The target is a globin-like protein from Spirurina, identified by its relation to a *C. elegans* protein.

Target sequence: MLACHALADMQDDPSTFKAYSREIIDRHLRMNIHLEPKWWNDFWQIFLEFLETKGPVDDATKKAWLELGKQFSDECLAHLKNLGQPH

Starting nanobody, numbered straight along the chain: QVQLVESGGGLVQAGGSLRLSCAASRSDVFIYTMGWYRQAPGKQRELVADINRRGSTNYADSVKGRFTIARDNAKNTAYLQMNSLKPEDTAVYYCNAFDFEEGFEYLWGQGTQVTVSS

Predicted structure:
Amino acid sequence: MLACHALADMQDDPSTFKAYSREIIDRHLRMNIHLEPKWWNDFWQIFLEFLETKGPVDDATKKAWLELGKQFSDECLAHLKNLGQPH
Amino acid sequence: QVQLVESGGGLVQAGGSLRLSCAASRSDVFIYTMGWYRQAPGKQRELVADINRRGSTNYADSVKGRFTIARDNAKNTAYLQMNSLKPEDTAVYYCNAFDFEEGFEYLWGQGTQVTVSS
Repeated sequence: MLACHALADMQDDPSTFKAYSREIIDRHLRMNIHLEPKWWNDFWQIFLEFLETKGPVDDATKKAWLELGKQFSDECLAHLKNLGQPH
Repeated sequence: QVQLVESGGGLVQAGGSLRLSCAASRSDVFIYTMGWYRQAPGKQRELVADINRRGSTNYADSVKGRFTIARDNAKNTAYLQMNSLKPEDTAVYYCNAFDFEEGFEYLWGQGTQVTVSS
């Protein structure tokens, strides 16, 4: 299952979206993996570039992914900050 | 499922060079970052270098100027050129990749021994 589709399915449920986003961070920290701040700045843009290699992506779809990506990134960075981790 | 296939390790004299390769088993999946960590006996695993799909790189301070990472996005393959090798570079080198499609997981290769003799 693609994690990005799971996030999109949760977008209308803020508490579930928040919990899922935080679990992703917690999982990586348990594995001693720290996602650096520049990772968050470029990740979603680069994902859209990849999707475009598979076919045209209209502007409304790009906007929706970037909005979802911002929500996800903001929640992940806030969680890292709360945990005293590099963010 | 995506697997990482590593090659290029071995024994080399100080001052020598090696080139490591790491290929994802599928070229049609989104791999955000690819790179290498290394672990010497009795030490923690440390980042050596990584690179994202746009070519943005990170290097450990201890390898800057000596190691170069590059990536072929069409093949989902990364290359680490290691020049001016020192005995301190001796370690097991693990390729890693960030696999977005399987739940934001890092994938790890089997590890490749690099030994630099004086």

All structures here are computed, and each outcome comes from comparing a model's predicted interfaces, not from any measurement.

The first candidate is D28F/Y32L, two changes in the binder's first loop (CDR1). In the starting design, the backbone of Asp28 hydrogen-bonds to target Lys54. The Tyr32 side chain hydrogen-bonds to the backbone of target Trp39 and lies against Trp39, Phe43 and Ile46. Computed binding goes down sharply, and the starting design remains the current lead. The model no longer places the binder dependably, so no new contacts can be read. Leucine cannot make tyrosine's side-chain hydrogen bond, which may contribute.

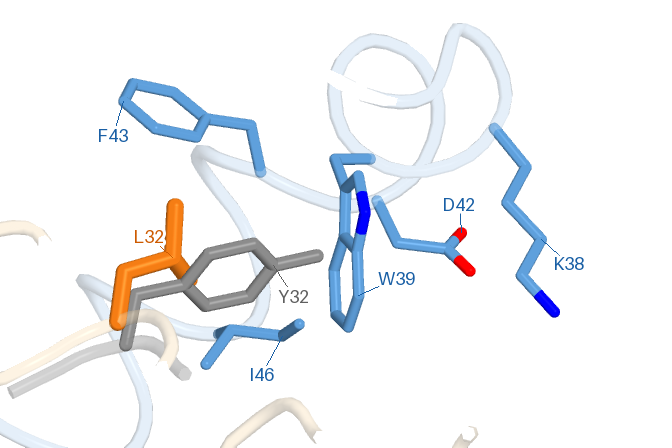
Y32L beside target Trp39, Phe43 and Ile46, with the old side chain in gray, the new one in orange and the target's residues in blue. These views use one predicted model apiece and draw its polar contacts as dashes; the text goes by what most predictions agree on, which may be fewer bonds.

The next candidate is F30M/G103S. Phe30, in CDR1, rests on target Phe43, Ile46, Phe47 and Phe50, a greasy helical surface. Gly103, in the third loop (CDR3), offers a backbone hydrogen bond to target Arg27. Computed binding goes down, and the lead is unchanged. Again the predicted placement is unreliable. Methionine is greasy but not aromatic, perhaps a poorer partner for so many phenylalanines.

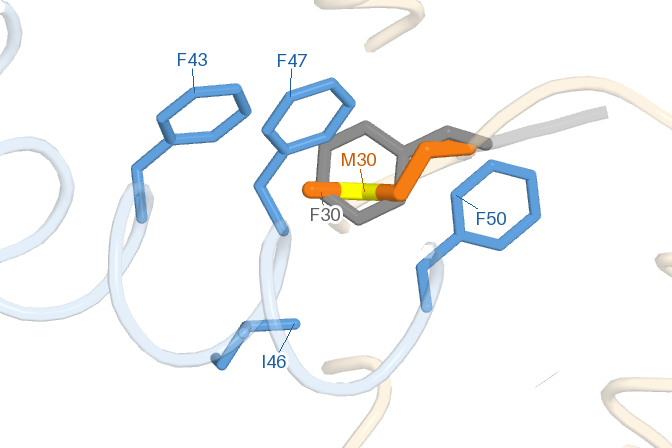
F30M beside target Phe43, Ile46, Phe47 and Phe50.

N52D/F104T follows. Asn52, in the second loop (CDR2), only grazes target Asp42 and Ile46, while Phe104, in CDR3, sits against Ala3, Leu7, Ile24 and Phe72. Computed binding hardly moves, and the starting design stays in the lead. Asp52 now lies near Asp42, a like charge, and binder Arg54 loses its salt bridge to that same residue. Thr104 meets Met1, Leu2 and Ala3 instead. The contacts don't show what offsets these losses.

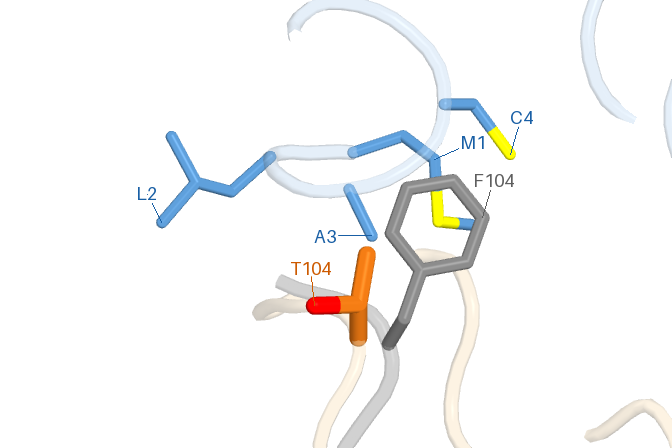
F104T near target Met1, Leu2, Ala3 and Cys4, with the old binder laid onto the new pose.

T33L/F100V changes CDR1 and CDR3. Thr33 has only a light touch on target Trp39; Phe100 nestles among Cys4, Phe43, Trp44 and Phe47. Computed binding stays level, so the candidate is not carried forward. Leu33 gains a fuller contact with Trp39, Val100 keeps Phe47 and reaches Phe50, and binder Glu101 also meets Phe50. Arg54 loses its salt bridge to Asp42. Greasy contacts gained and lost may roughly cancel.

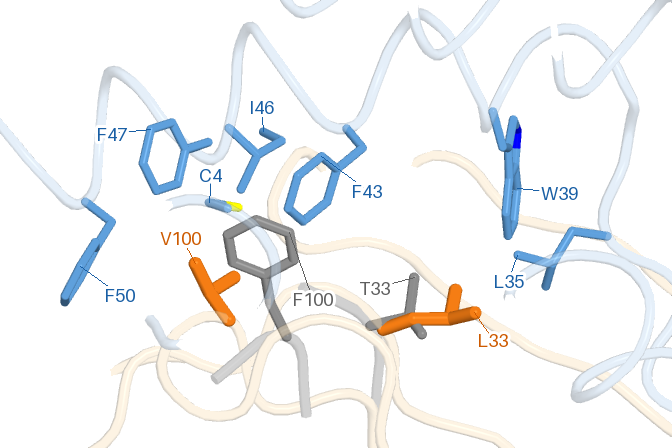
F100V and T33L near target Trp39, Phe43, Phe47 and Phe50.

In V29L/E101D, neither old residue does much: Val29 skims target Phe50, and Glu101 lightly meets Met1, Leu2, Ala3 and Phe50. Computed binding goes up, and this candidate becomes the current lead. Asp101 forms a salt bridge with target Lys54, while Leu29 has no lasting contact. Elsewhere, the side chain of binder Arg45 now hydrogen-bonds to the backbone of Met31. The new pairing of opposite charges is a plausible source of the gain, though the two changes were not separated.

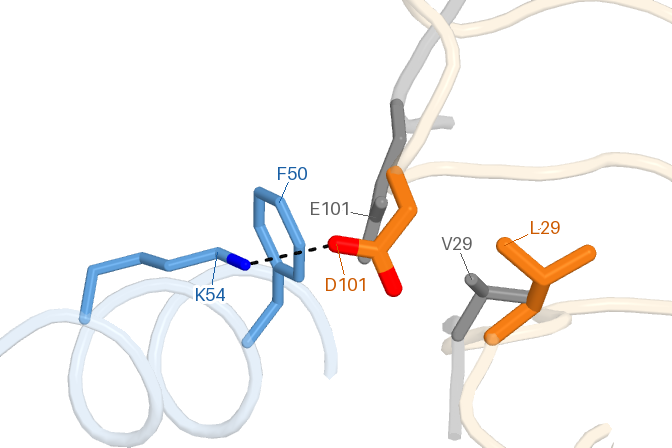
E101D and V29L near target Phe50 and Lys54, with the old binder laid onto the new pose.

T33S/F98L is built on that lead, where Thr33 leans on target Trp39 and Phe98, in CDR3, has slight contact with Phe43. Computed binding goes down, and the lead holds. Ser33 still meets Trp39, but Leu98 touches nothing steadily and the whole pose shifts. Phe30 trades Glu49 and Thr53 for Phe43 and Phe47, Phe100 reaches Ala3, and Asn52 loses its hydrogen bond to Asp42. That lost polar contact may matter, but the shift hides which change is responsible.

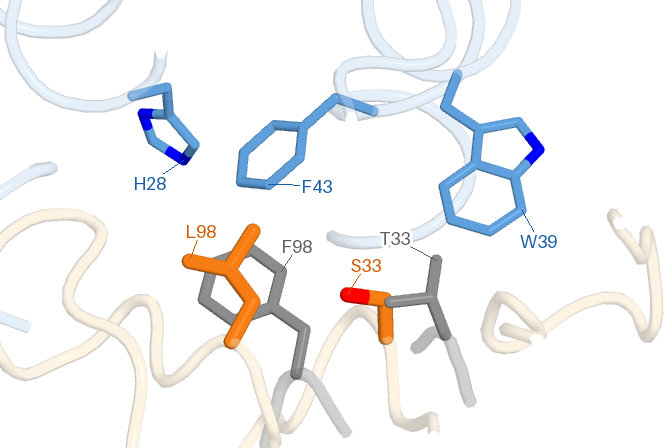
T33S and F98L near target His28, Trp39 and Phe43.

R54Y/F98L pairs a CDR2 change with the same leucine at 98. Arg54 forms a salt bridge with target Glu49 and lies along Gln45 and Ile46; Phe98 again has slight contact with Phe43. Computed binding goes up, and this candidate takes over as the current lead. Tyr54 covers Asp42, Gln45, Ile46 and Glu49, and hydrogen-bonds to Glu49. Leu98 has no steady contact, and Phe104 gains Met1. Tyrosine's mix of aromatic ring and hydroxyl probably suits this part-greasy, part-acidic patch.

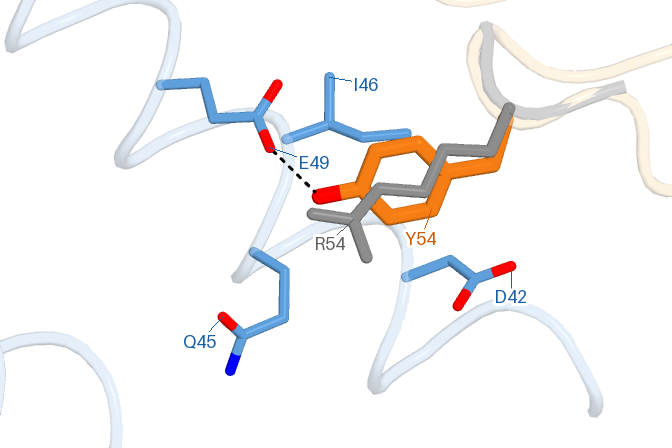
R54Y beside target Asp42, Gln45, Ile46 and Glu49.

F100Y/Y106E alters two CDR3 aromatics. Phe100 is surrounded by target Phe43, Ile46, Phe47 and Phe50; Tyr106 hydrogen-bonds to His28 and rests on His28 and Ile33. Computed binding goes down sharply, leaving the lead in place. No trustworthy pose emerges. One likely strain is the added hydroxyl at 100, among purely greasy neighbors; the acid at 106 may be another.

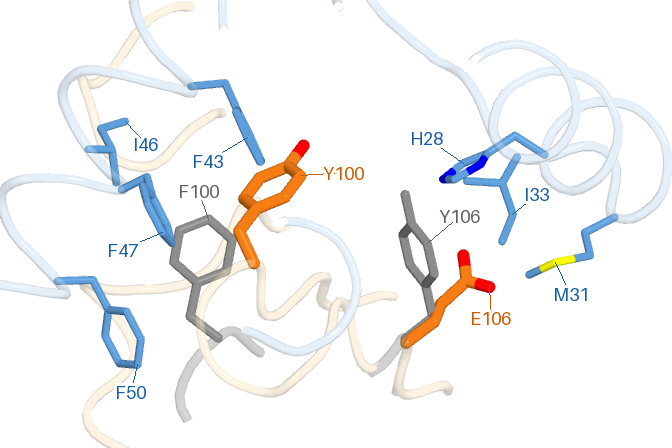
F100Y and Y106E near target His28, Ile33, Phe43 and Phe47, with the variant laid onto the earlier design's pose.

F30L/F104L replaces two phenylalanines with leucine. Phe30 now lies against target Ile46, Glu49, Phe50 and Thr53, and Phe104 against Met1, Cys4, Phe43 and Phe47. Computed binding goes down by a wide margin, and the lead stands. The predicted placement dissolves. Leucine stays greasy but lacks the aromatic ring, which suggests that greasiness alone is not enough.

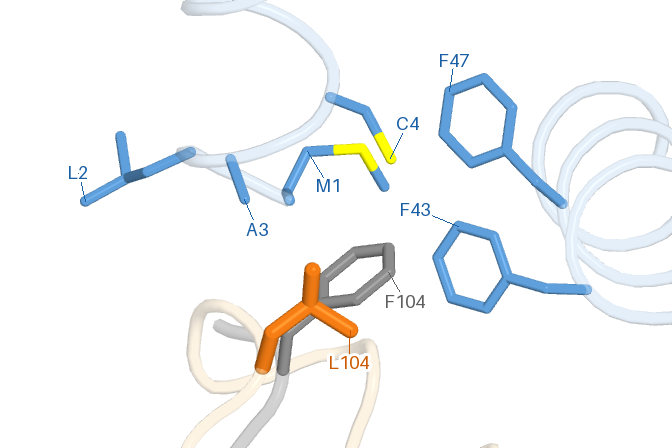
F104L near target Met1, Cys4, Phe43 and Phe47.

With N52M/Y106A, Asn52 starts out against target Trp39 with a hydrogen bond to Asp42, and Tyr106 has its contacts with His28 and Ile33. Computed binding drops steeply; the lead is kept. Met52 retains Trp39 but not the hydrogen bond, and Ala106 has only faint contact with Met31 and Ile33. Tyr54 loses its contacts with Asp42, Gln45 and the flank of Glu49. Phe104's new contacts with Ala3 and Ile24, and a salt bridge from Glu105 to Arg27, do not compensate. Both replacements remove polar groups that had partners, a likely cost.

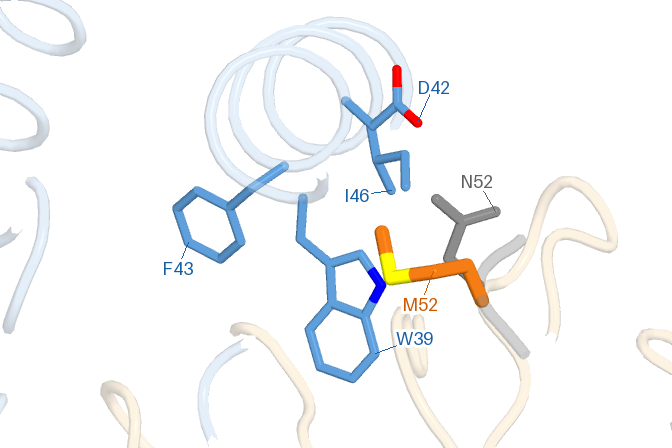
N52M near target Trp39, Asp42, Phe43 and Ile46.

F30V/N58K joins CDR1 and CDR2. Phe30 covers target Ile46, Glu49, Phe50 and Thr53; Asn58 hydrogen-bonds to Glu36 and Lys38 and also lies against Glu36 and Trp39. Computed binding falls heavily, and the lead does not change. Val30 reaches only Phe50, as might be expected of a smaller side chain. Lys58 hydrogen-bonds to the backbone of His34 and stays near Glu36. Tyr37 and Arg45 lose their hydrogen bonds to the target backbone, and Leu47 leaves His34. Tyr32 gains Trp39, and Phe104 gains Ala3 and Ile24.

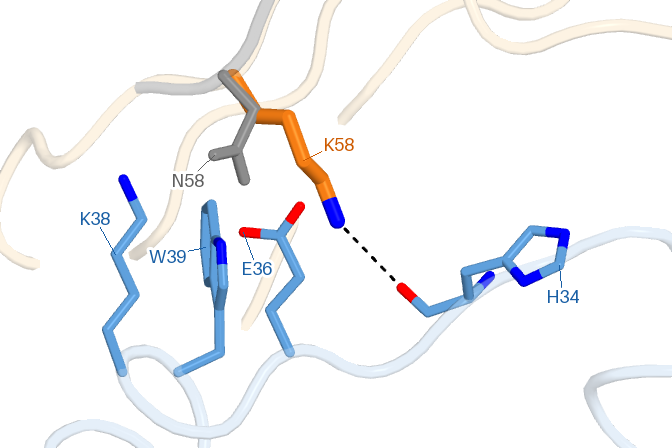
N58K near target His34, Glu36, Lys38 and Trp39.

F104Y/Y106F moves a hydroxyl from one CDR3 position to the other. Phe104 touches target Met1, Cys4, Phe43 and Phe47; Tyr106 hydrogen-bonds to His28. Computed binding goes down greatly, and the lead remains. Tyr104 turns to His28, with a hydrogen bond, and keeps only Phe43 of its old neighbors. Phe106 touches Arg27, His28, Met31 and Ile33 but has no hydroxyl for His28. The polar group probably serves better at 106 than at 104.

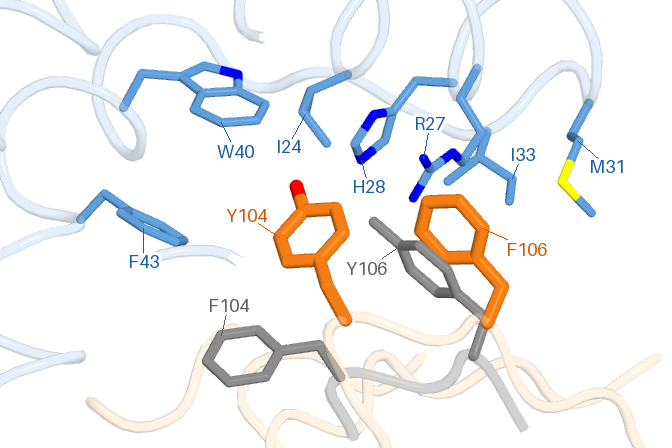
F104Y and Y106F near target Arg27, His28, Met31 and Phe43.

In I51L/F100S, Ile51 of CDR2 has only slight contact with target Trp39, while Phe100 is embedded among Phe43, Ile46, Phe47 and Phe50. Computed binding plunges, and the lead is retained. The model settles on no reliable pose. Serine is small and polar, so it would be expected to leave this greasy site poorly filled.

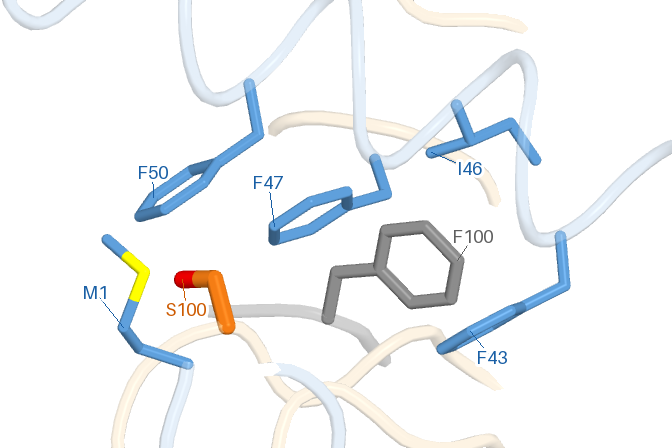
F100S near target Phe43, Ile46, Phe47 and Phe50.

T33S/S56R starts from two residues, Thr33 and the CDR2 residue Ser56, that both rest on target Trp39. Computed binding goes up, and this candidate becomes the current lead. Arg56 keeps Trp39 and adds a salt bridge with Asp42. Ser33 has no steady contact, and Phe104 gives up Met1. The new opposite-charge pair likely outweighs these small losses, although S56R was not tried alone.

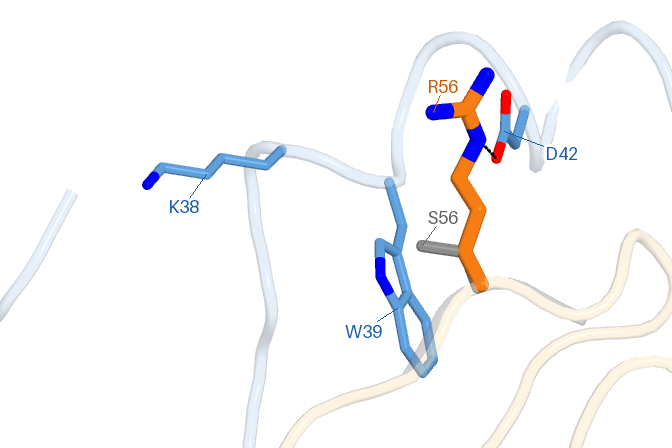
S56R near target Trp39 and Asp42.

D50K/Y106F changes Asp50, a CDR2 residue against target Trp39, and Tyr106, still hydrogen-bonded to His28. Computed binding goes down markedly, and the lead stays put. There is no dependable placement to interpret. Phenylalanine again removes the hydroxyl that serves His28, while lysine reverses the charge at 50; either could hurt.

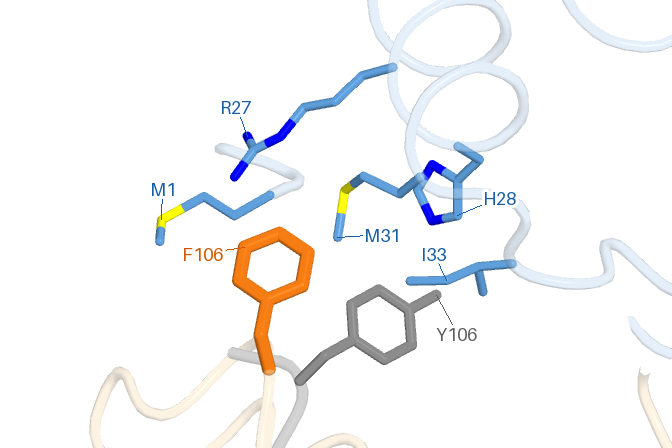
Y106F near target Arg27, His28, Met31 and Ile33, with the variant laid onto the earlier design's pose.

Y54L/L98F takes away Tyr54, with its hydrogen bond to target Glu49 and its cover over Asp42, Gln45 and Ile46, and restores phenylalanine at 98, where leucine has slight contact with Phe43. Computed binding goes down severely, and the lead is unaltered. Leu54 keeps the other three neighbors but loses Glu49, as a side chain without a polar group might. Phe98 does no more than Leu98. Tyr37 and Leu47 lose His34, and Arg56 leaves Trp39, though Tyr32 gains a hydrogen bond to Trp39's backbone and Asn52 meets Ile46.

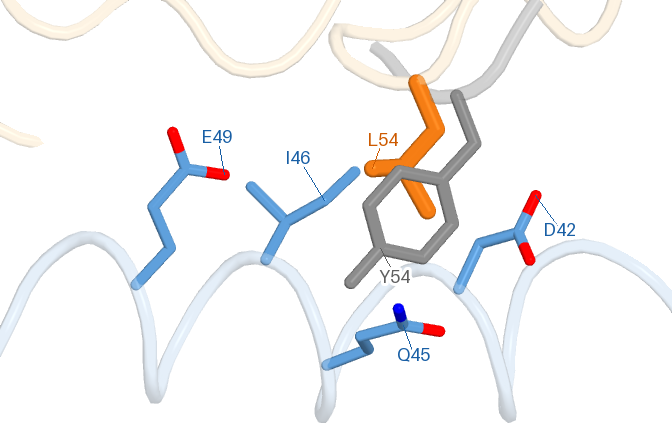
Y54L near target Asp42, Gln45, Ile46 and Glu49.

N58K/D101T touches two polar contacts: Asn58's hydrogen bond to target Glu36 and Asp101's salt bridge with Lys54. Computed binding goes down, and the lead persists. Lys58 forms a salt bridge with Glu36 and keeps Trp39, yet Thr101, uncharged, cannot pair with Lys54 in the same way and only brushes Phe50. Tyr37 and Leu47 lose His34, and Trp108 loses Ile33, while Tyr106 gains Met31.

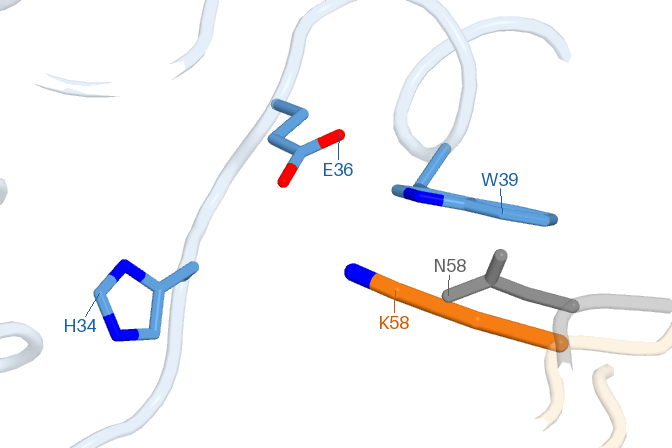
N58K near target His34, Glu36 and Trp39.

F100W/D101E enlarges two neighbors in CDR3: Phe100, among target Phe43, Ile46, Phe47 and Phe50, and Asp101, paired with Lys54. Computed binding goes down drastically, and the lead is not replaced. The pose cannot be trusted. Glutamate keeps the negative charge, so size is the likelier problem, with tryptophan perhaps too bulky for its site.

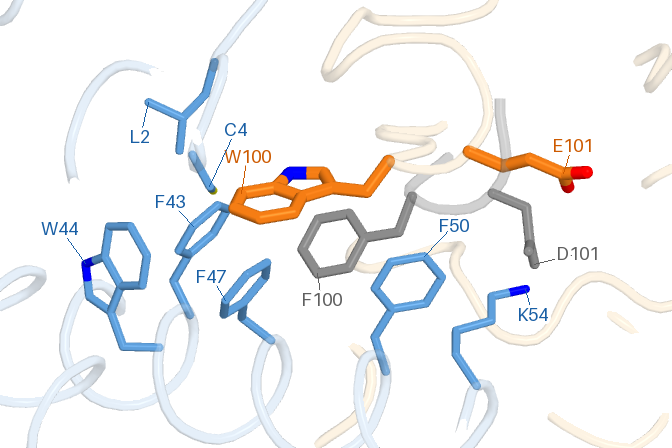
F100W and D101E near target Phe43, Phe47, Phe50 and Lys54, with the variant laid onto the earlier design's pose.

The overall best is therefore the T33S/S56R candidate, which also carries V29L, E101D, R54Y and F98L; its computed binding is far above that of the starting design.

Best design: QVQLVESGGGLVQAGGSLRLSCAASRSDLFIYSMGWYRQAPGKQRELVADINRYGRTNYADSVKGRFTIARDNAKNTAYLQMNSLKPEDTAVYYCNALDFDEGFEYLWGQGTQVTVSS

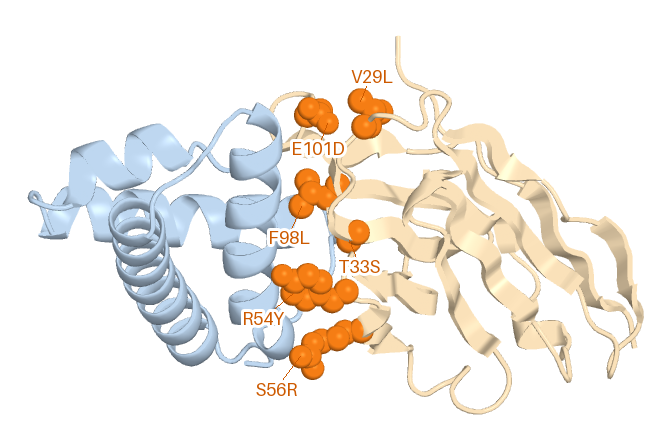
The whole complex, with the target in pale blue, the binder in pale orange and the side chains that differ from the start as orange spheres.

What this target wants, as far as the predictions show, is an aromatic core ringed by well-matched polar contacts. They favor phenylalanine at binder positions 30 and 100, against the greasy stretch from target Phe43 to Phe50. Methionine, leucine and valine at 30 all came with losses, as did tyrosine, serine and tryptophan at 100; valine at 100 was neutral in the starting design. Phenylalanine also looks best at 104, though threonine was tolerated early on. Tyrosine is favored at 106, facing His28, and at 54, beside Glu49.

Around that core, the predictions favor charges opposite to the target's: Arg56 toward Asp42 and Asp101 toward Lys54. Asparagine serves well at 52 and 58, near Asp42 and Glu36; lysine at 58 came with losses twice, even when it formed a salt bridge. Positions 33 and 98 matter less by contact, and serine at 33 and leucine at 98 each appear in both a losing and a winning pair.

The things to avoid are polar or oversized side chains at 100, trimmed aromatics at 30, and the loss of the hydroxyl at 106. Because every candidate joined two changes, these remain leanings, not isolated effects.